The target was a dinitrogenase iron-molybdenum cofactor biosynthesis domain-containing protein from a Hadesarchaea archaeon, possibly a single domain of it: MRRERRRYIVVRFEHGGIVKRVGERSGCEVSVVRELQPDGLVLGCRHTDLPKVREALKELGVEVLGVSGTIRKAVRKFWSGNAGK

The starting design was a minibinder of 67 residues: SEEPYGPDVDRLSIVEINGIYYGRYLLTVIVDGVTYTRIVNVAGESEDDAEDKAFEILDAFEDEILQ

Structure prediction before any mutation:
Amino acid sequence: MRRERRRYIVVRFEHGGIVKRVGERSGCEVSVVRELQPDGLVLGCRHTDLPKVREALKELGVEVLGVSGTIRKAVRKFWSGNAGK
Amino acid sequence: SEEPYGPDVDRLSIVEINGIYYGRYLLTVIVDGVTYTRIVNVAGESEDDAEDKAFEILDAFEDEILQ
């Protein structure tokens, strides 16, 4: 059995509690894997859950900045260039 | 920052024609320190749909390498 593949979603949102709402709406396990200054999060989910989690975030009005297969690339591609940081 | 990290999908281009999104993506997989890349073209009903399909192809690509 191969290791479970994960996806990492960078969102502009201050509070990690959003994962509870995303989990309820999507029916998927979602976690906060990083908190980004000043107002970002990196969320993690199973690779097969990505479409459902993405839709739930859209329905909740949460701005998605990008998705990556690794945490490092997620942060580098979608957060490191933000103004003020 | 110049070193590749994977597994990942990087969008090279995307165009919309009559409601269909045509994306070109660089897929990167790293196994045992070796970097494998592939460029794929994917169509979707939205930018997100096309990207989701590119990630599915990434998974299949990684499976080919791990055999």
């Amino acid at each position: 059995m191969r290791r479970e593949r994960r996806r990492y979603i960078v969102v502009r949102f201050e509070h990690g509690g959003i994962v509870k709402r995303v989990g309820e709406r999507s029916g998927c396990e979602v976690s906060v894997v990083r908190e980004l200054q000043p107002d970002g999060l990196v969320l993690g989910c199973r690779h097969t859950d990505l479409p459902k989690v993405r839709e739930a975030l859209k329905e909740l009005g949460v701005e998605v900045l990008g998705v990556s297969g690794t945490i490092r690339k997620a942060v580098r591609k979608f957060w490191s260039g933000n103004a003020g940081k | 920052s110049e070193e590749p990290y994977g597994p990942d999908v990087d969008r090279l281009s995307i165009v919309e024609i009559n409601g269909i999104y045509y994306g070109r993506y660089l897929l990167t997989v790293i196994v045992d320190g070796v970097t494998y890349t592939r460029i794929v073209n994917v169509a979707g009903e939205s930018e997100d749909d096309a990207e989701d399909k590119a990630f599915e192809i990434l998974d299949a690509f990684e499976d080919e390498i791990l055999q």

The site was rich in positive charge. The binder's helix met target R54 with D48, E51 and D52, and target R5 with D59, E62 and D63. Between these acidic groups, binder F55 lay against target R7, L50, V67 and S68. On the binder's first strand, D8 and D10 paired with target K73 and K77, while its N-terminal loop reached target R72 and R76. All structures and outcomes described here were computed, and none was checked by experiment. Each round made replacements in the running best, initially the starting design.

Computationally, the binder carrying E51L/E62R bound very unfavorably compared with the running best. Both helix glutamates had formed salt bridges, E51 with target R54 and E62 with target R5, and the variant had no reliable placement on the target. Leucine cannot pair with a charge, and arginine probably set like charges face to face, so either change could have been responsible.

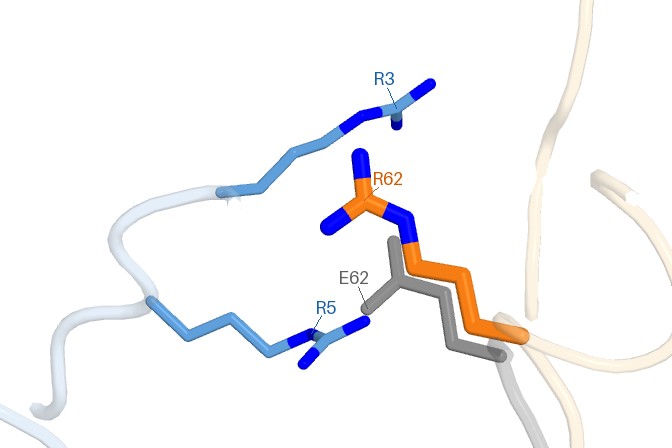
Binder E62R near target R3 and R5, with the old side chain in gray, the new one in orange and target residues in blue. Throughout, dashed lines are the polar contacts of just the one model drawn; the text follows the consensus of the predictions, so the two can differ.

Edited by Y5F/D48T, the binder was predicted to bind much less strongly. Loop residue Y5 had hydrogen-bonded to target R72, and helix residue D48 had paired with target R54. Phenylalanine kept the ring without its hydroxyl, and threonine removed the charge. Losing these polar interactions may explain why no convincing complex emerged.

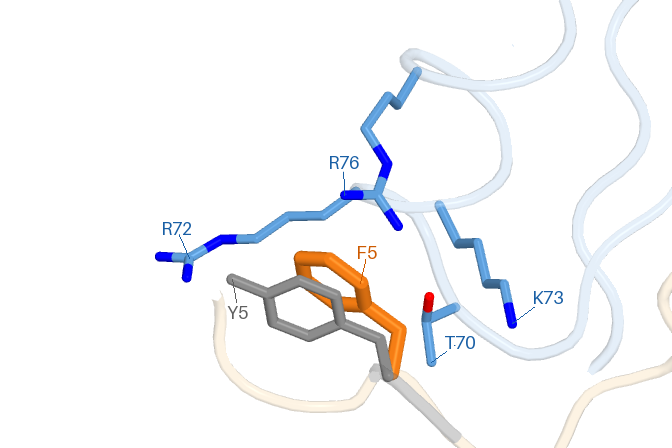
Binder Y5F beside target T70, R72, K73 and R76.

Following S1N/P7I, the target was expected to be bound far worse than by the running best. In the binder's loop, S1 had hydrogen-bonded to target R76, while P7 only grazed target G69 and T70. Such modest contacts hardly explained the loss of a defined binding mode, although proline may have helped by restricting the backbone just before the strand.

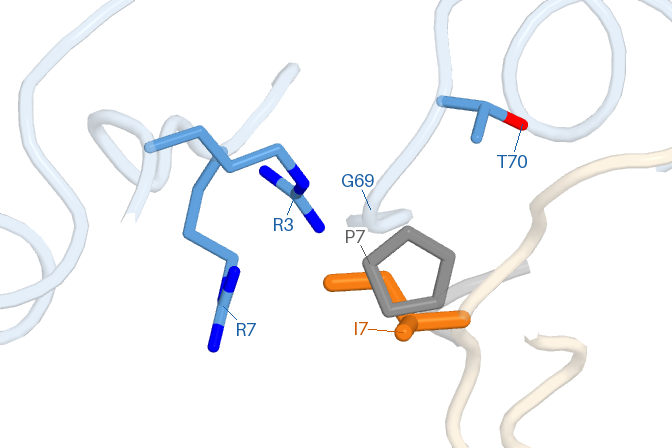
Binder P7I with target R3, R7, G69 and T70.

The sequence containing P7Q/F55M bound the target far more loosely in the model, and its position became uncertain. Besides removing the loop proline, this round exchanged the ring lying on target R7, L50, V67 and S68 for a flexible chain. Methionine is hydrophobic but lacks a broad, flat face, which may have mattered here.

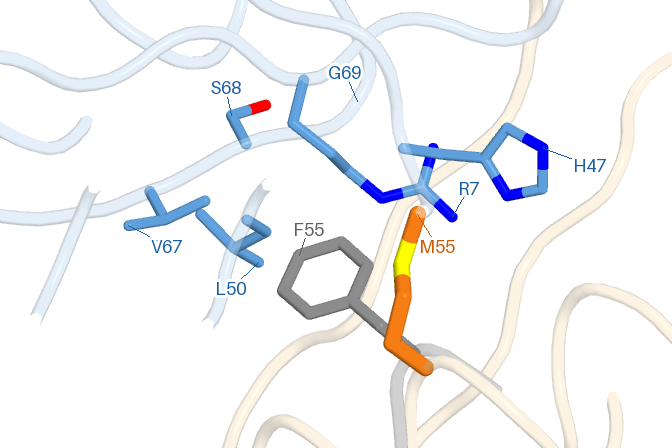
Binder F55M among target R7, H47, L50, V67, S68 and G69.

The next round evaluated D59F/E62M, and predicted binding was much weaker. On the helix, D59 had formed salt bridges with target R5 and R7 and a hydrogen bond with target H47, while E62 also paired with R5. Two hydrophobic side chains presumably could not stand in for this network, and no dependable arrangement was found.

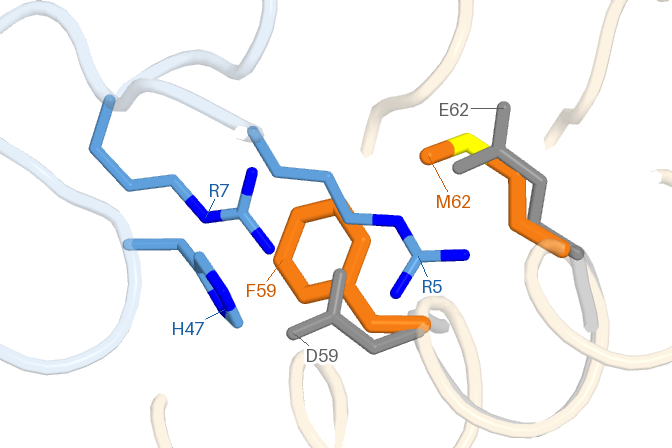
Binder D59F/E62M facing target R5, R7 and H47.

Relative to the running best, V9A/V42A greatly weakened the computed association. Binder V9 had bonded to target K77 through its backbone, which alanine also offers, and V42 on the third strand had no lasting target contact. The contacts therefore did not explain the result. Trimming two strand-favoring valines may have destabilized the binder's own sheet.

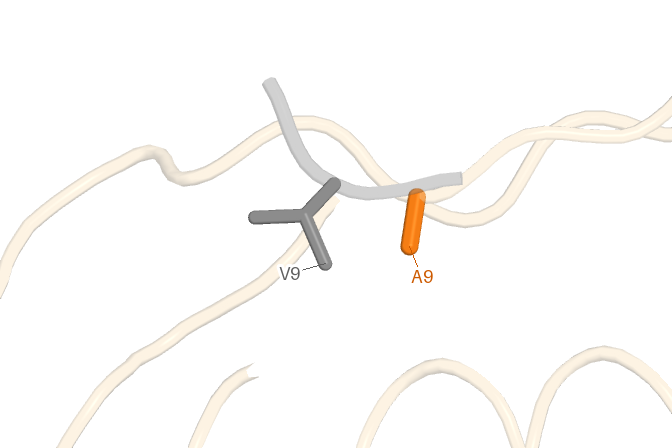
Binder V9A, with no target residue near enough to be drawn.

Computationally, the binder carrying E2P/L66M bound comparably to the running best. In the loop, P2 brushed target R76, where E2 had made no consistent contact. At the helix end, M66 rested on target R3, whereas L66 had grazed target R2. These peripheral contacts brought no net gain, and the starting design was retained.

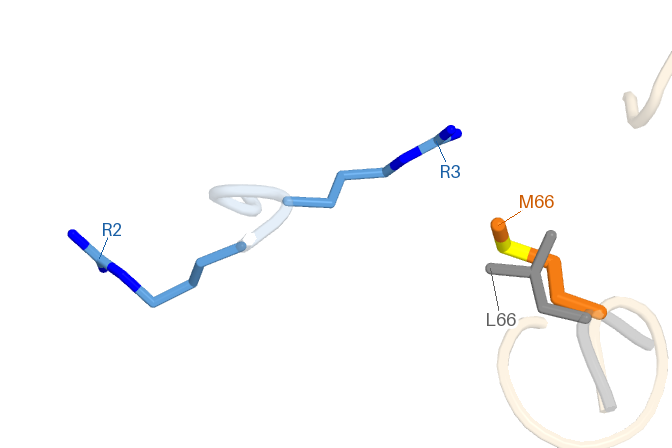
Binder L66M beside target R2 and R3.

Edited by P4E/E56I, the binder was predicted to bind more strongly, and it became the running best. Loop residue E4 lightly touched target R72, whereas P4 had no regular partner. Helix position 56 made no sustained contact before or after. An acid near the arginine may have helped, as may an effect of isoleucine within the binder, but neither replacement was tried alone.

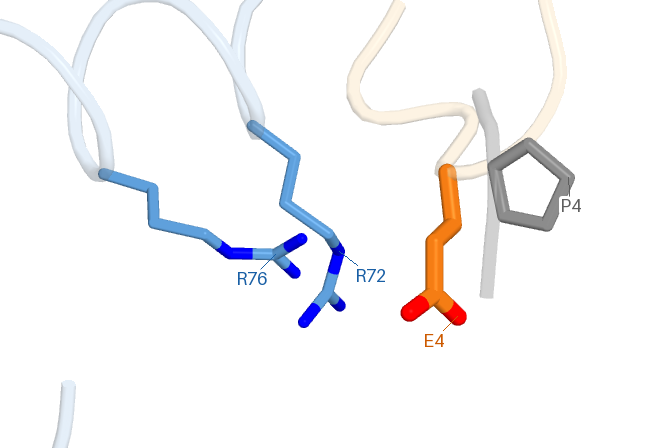
Binder P4E near target R72 and R76.

Following E3D/E4Q, the target was expected to be bound about as well as by the running best. Binder E3 had skimmed target T70 and R72, whereas D3 lay against target K73 and formed a salt bridge with target R76. Meanwhile, binder Q4 lost the light touch on R72. Gain and loss within the loop may have cancelled, and the pair was not kept.

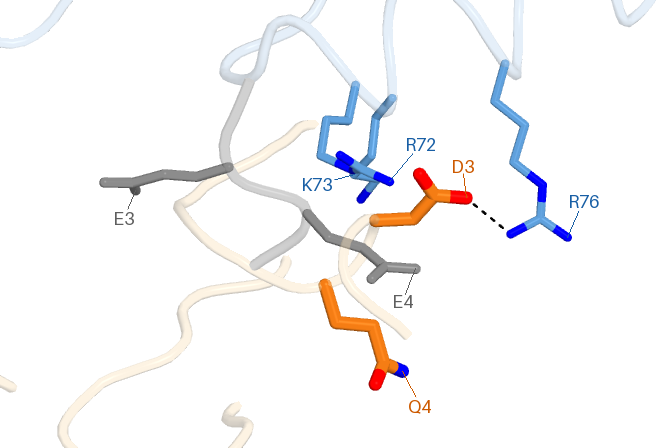
Binder E3D/E4Q with target R72, K73 and R76.

The sequence containing E3V/E51Y was modelled as binding far more loosely, with no well-defined complex. Loop residue E3 had made only glancing contacts, so the loss of the salt bridge between binder E51 and target R54 seemed the likelier cause. Both replacements, however, withdrew negative charge from a binder facing a basic surface.

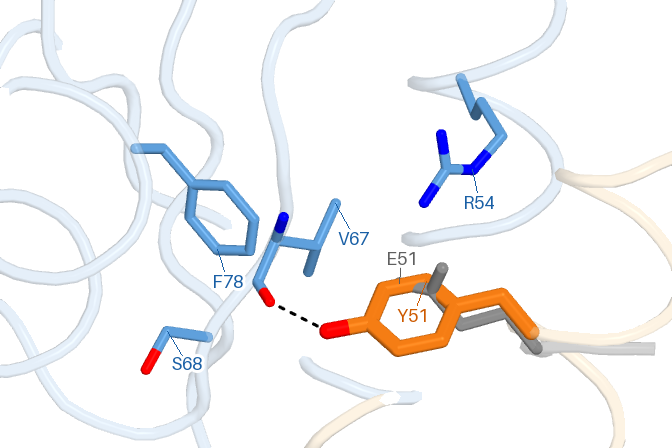
Binder E51Y near target R54, V67, S68 and F78.

When E51M/F55Y was evaluated, predicted binding fell far below that of the running best, and the binder could not be placed with confidence. Methionine gave up the charge pairing with target R54. Tyrosine preserved the ring but added a hydroxyl, which may have been costly to bury near target L50 and V67. The two effects could not be separated.

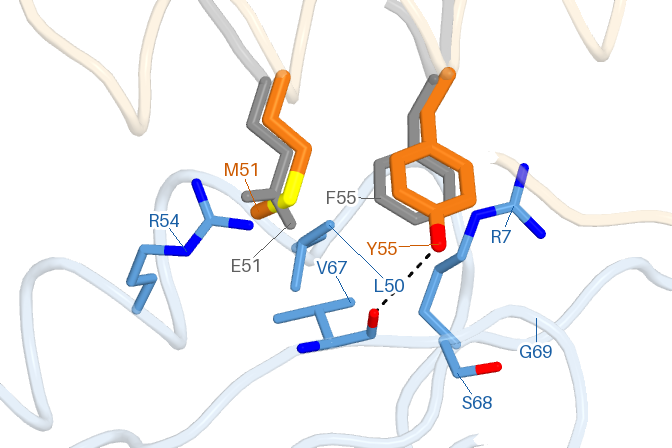
Binder E51M/F55Y among target R7, L50, R54, V67 and S68.

Relative to the running best, D8T/D10E sharply weakened the predicted association and left the binding mode unresolved. Both strand aspartates had paired with target K73 and K77, and D8 also hydrogen-bonded to target S68 and the backbone of G69. Threonine removed a carboxylate with several partners, while glutamate kept its charge but may have carried it too far out.

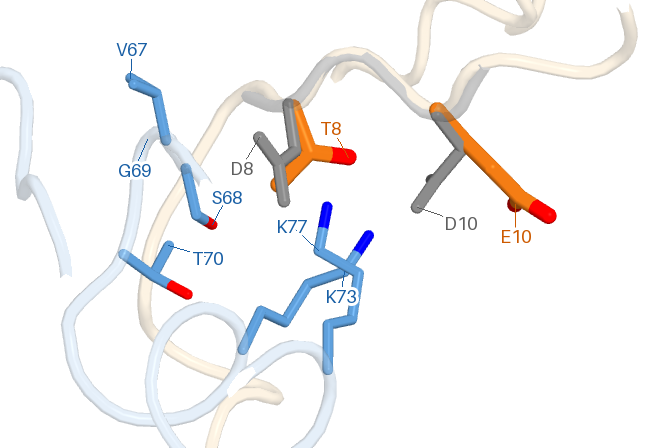
Binder D8T/D10E facing target S68, G69, K73 and K77.

Computationally, the binder carrying S1G/F55R bound much less favorably than the running best, without settling in a clear position. Binder S1 no longer had a persistent contact in the running best, which pointed toward position 55. Arginine there would have brought a charge against the nonpolar target L50 and V67, close to the similarly charged target R7.

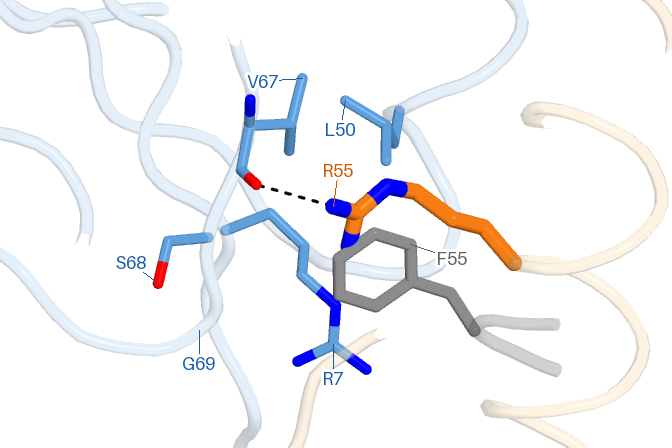
Binder F55R among target R7, L50, V67, S68 and G69.

Edited by G6K/E51L, the binder was predicted to bind far less strongly, and no trustworthy complex resulted. Leucine again removed a salt bridge to target R54. In the loop, G6 had just reached target T70, and lysine added bulk and positive charge where the conformational freedom of glycine may have been useful.

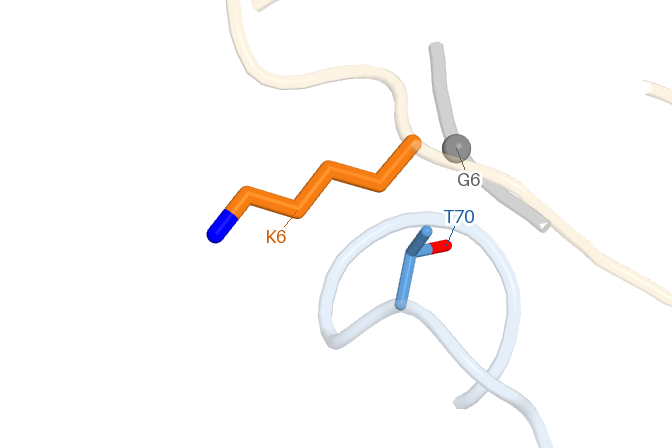
Binder G6K beside target T70.

Following E3A/D8S, the target was expected to be bound much worse, and the geometry of the complex was uncertain. Alanine removed a lightly engaged loop acid. Serine on the strand could still offer a hydrogen bond, but not the salt bridges of binder D8 to target K73 and K77. As with threonine, a hydroxyl may have been a poor substitute for the carboxylate.

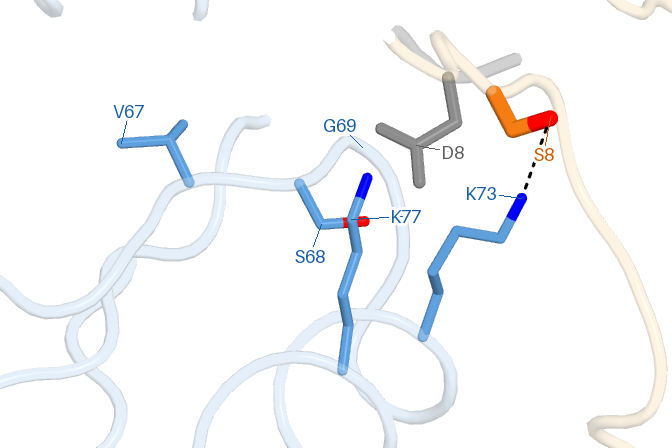
Binder D8S with target V67, S68, G69, K73 and K77.

The sequence containing D48Y/F55S bound far more loosely in the prediction and lacked a credible placement. Tyrosine removed one of the helix acids around target R54, and serine was probably too small and polar to cover the target surface around L50 and V67. Every replacement of binder F55 had fared badly, though always alongside a second change.

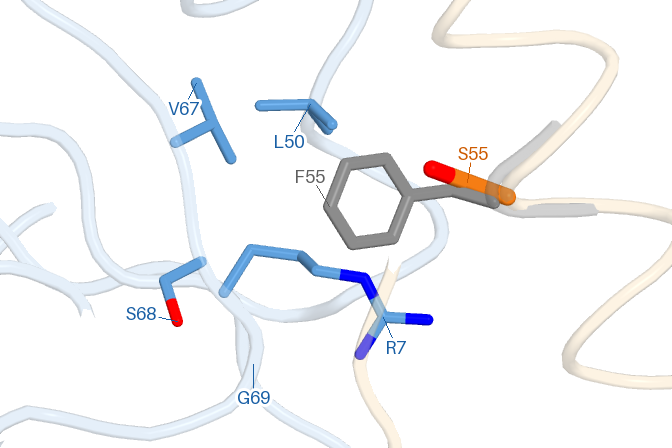
Binder F55S among target R7, L50, V67, S68 and G69.

A further round evaluated D52I/E62F, and this binder was predicted to bind more weakly than the running best. Its helix still met the target, with I52 against target L50, P51 and R54, and F62 against target R5. However, both replaced acids had formed salt bridges, and binder D59 also lost its packing against R5. Nonpolar contact apparently did not repay these losses.

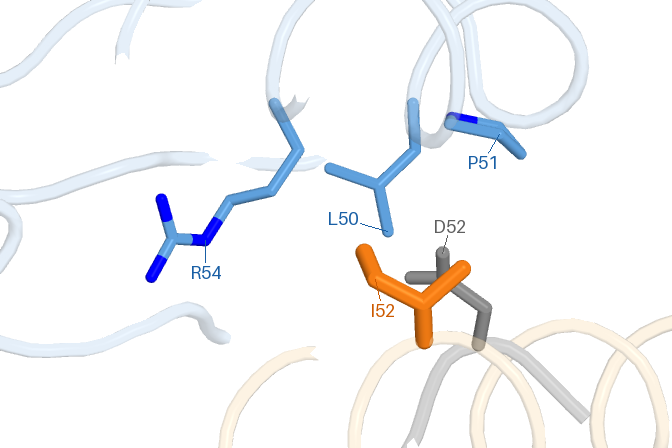
Binder D52I beside target L50, P51 and R54.

Relative to the running best, V15T/D52N greatly strengthened the predicted association, and both replacements were carried forward. Binder N52 stayed against target P51 and exchanged the salt bridge with target R54 for a hydrogen bond. With binder D48 and E51 already pairing with that arginine, a neutral amide may have eased repulsion among the acids while keeping a polar link. Position 15 on the first strand had no stable target contact in either form, but an indirect contribution from threonine could not be excluded.

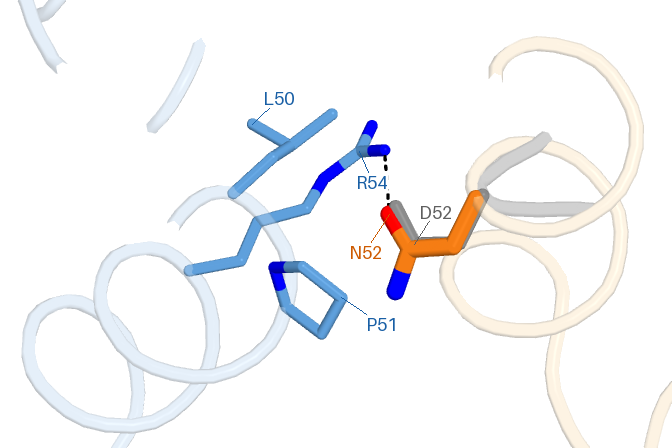
Binder D52N beside target L50, P51 and R54.

Computationally, the binder carrying E51Q/L66W bound unfavorably compared with the new running best. Binder Q51 made a hydrogen bond to target R54 in place of a salt bridge, and binder D48 gained a backbone hydrogen bond to the same residue. At the helix end, W66 lay on target M1, whereas L66 had brushed target R5. Position 51 may have needed its charge more than position 52 did, although the tryptophan could also have been at fault.

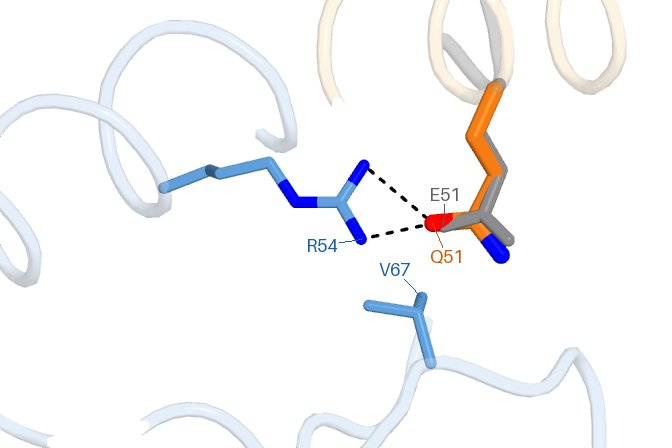
Binder E51Q near target R54 and V67.

The best design overall carried P4E/V15T/D52N/E56I, had a confidently modelled interface and was predicted to bind far better than the start: SEEEYGPDVDRLSITEINGIYYGRYLLTVIVDGVTYTRIVNVAGESEDDAENKAFIILDAFEDEILQ

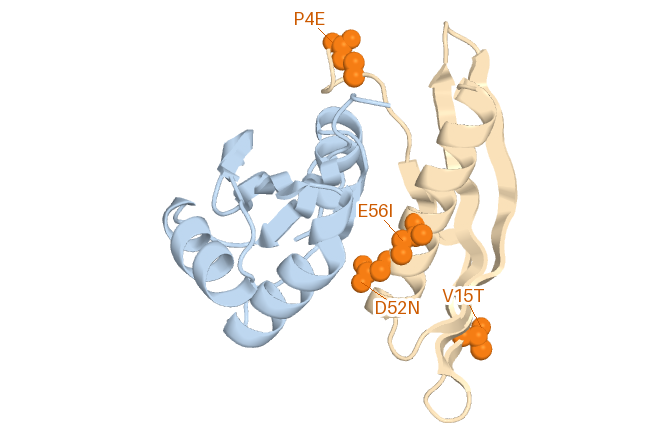
The final complex, with the target in pale blue, the binder in pale orange and the side chains that differ from the start as orange spheres.

The predictions favored a binder that met this basic site with well-placed acids around one aromatic contact. On the strand, that meant aspartates at 8 and 10 for target K73 and K77. On the helix, it meant D48 and E51 for target R54, phenylalanine at 55 for the patch around target L50 and V67, and D59, E62 and D63 for target R5, with D59 also reaching target R7 and H47. At binder position 52, a neutral side chain able to hydrogen-bond was favored, at least together with T15, and E4 was favored together with I56.

The changes to avoid, on the evidence of these paired replacements, were hydrophobic or basic residues in place of the interface acids, small hydroxyl side chains at binder position 8, and any of the tested substitutes for F55. The predictions also argued for caution with binder P7, V9 and V42, which may have supported its shape. Binder positions 2 to 4 and 66 accepted some variation, but an extra contact there did not by itself promise better predicted binding.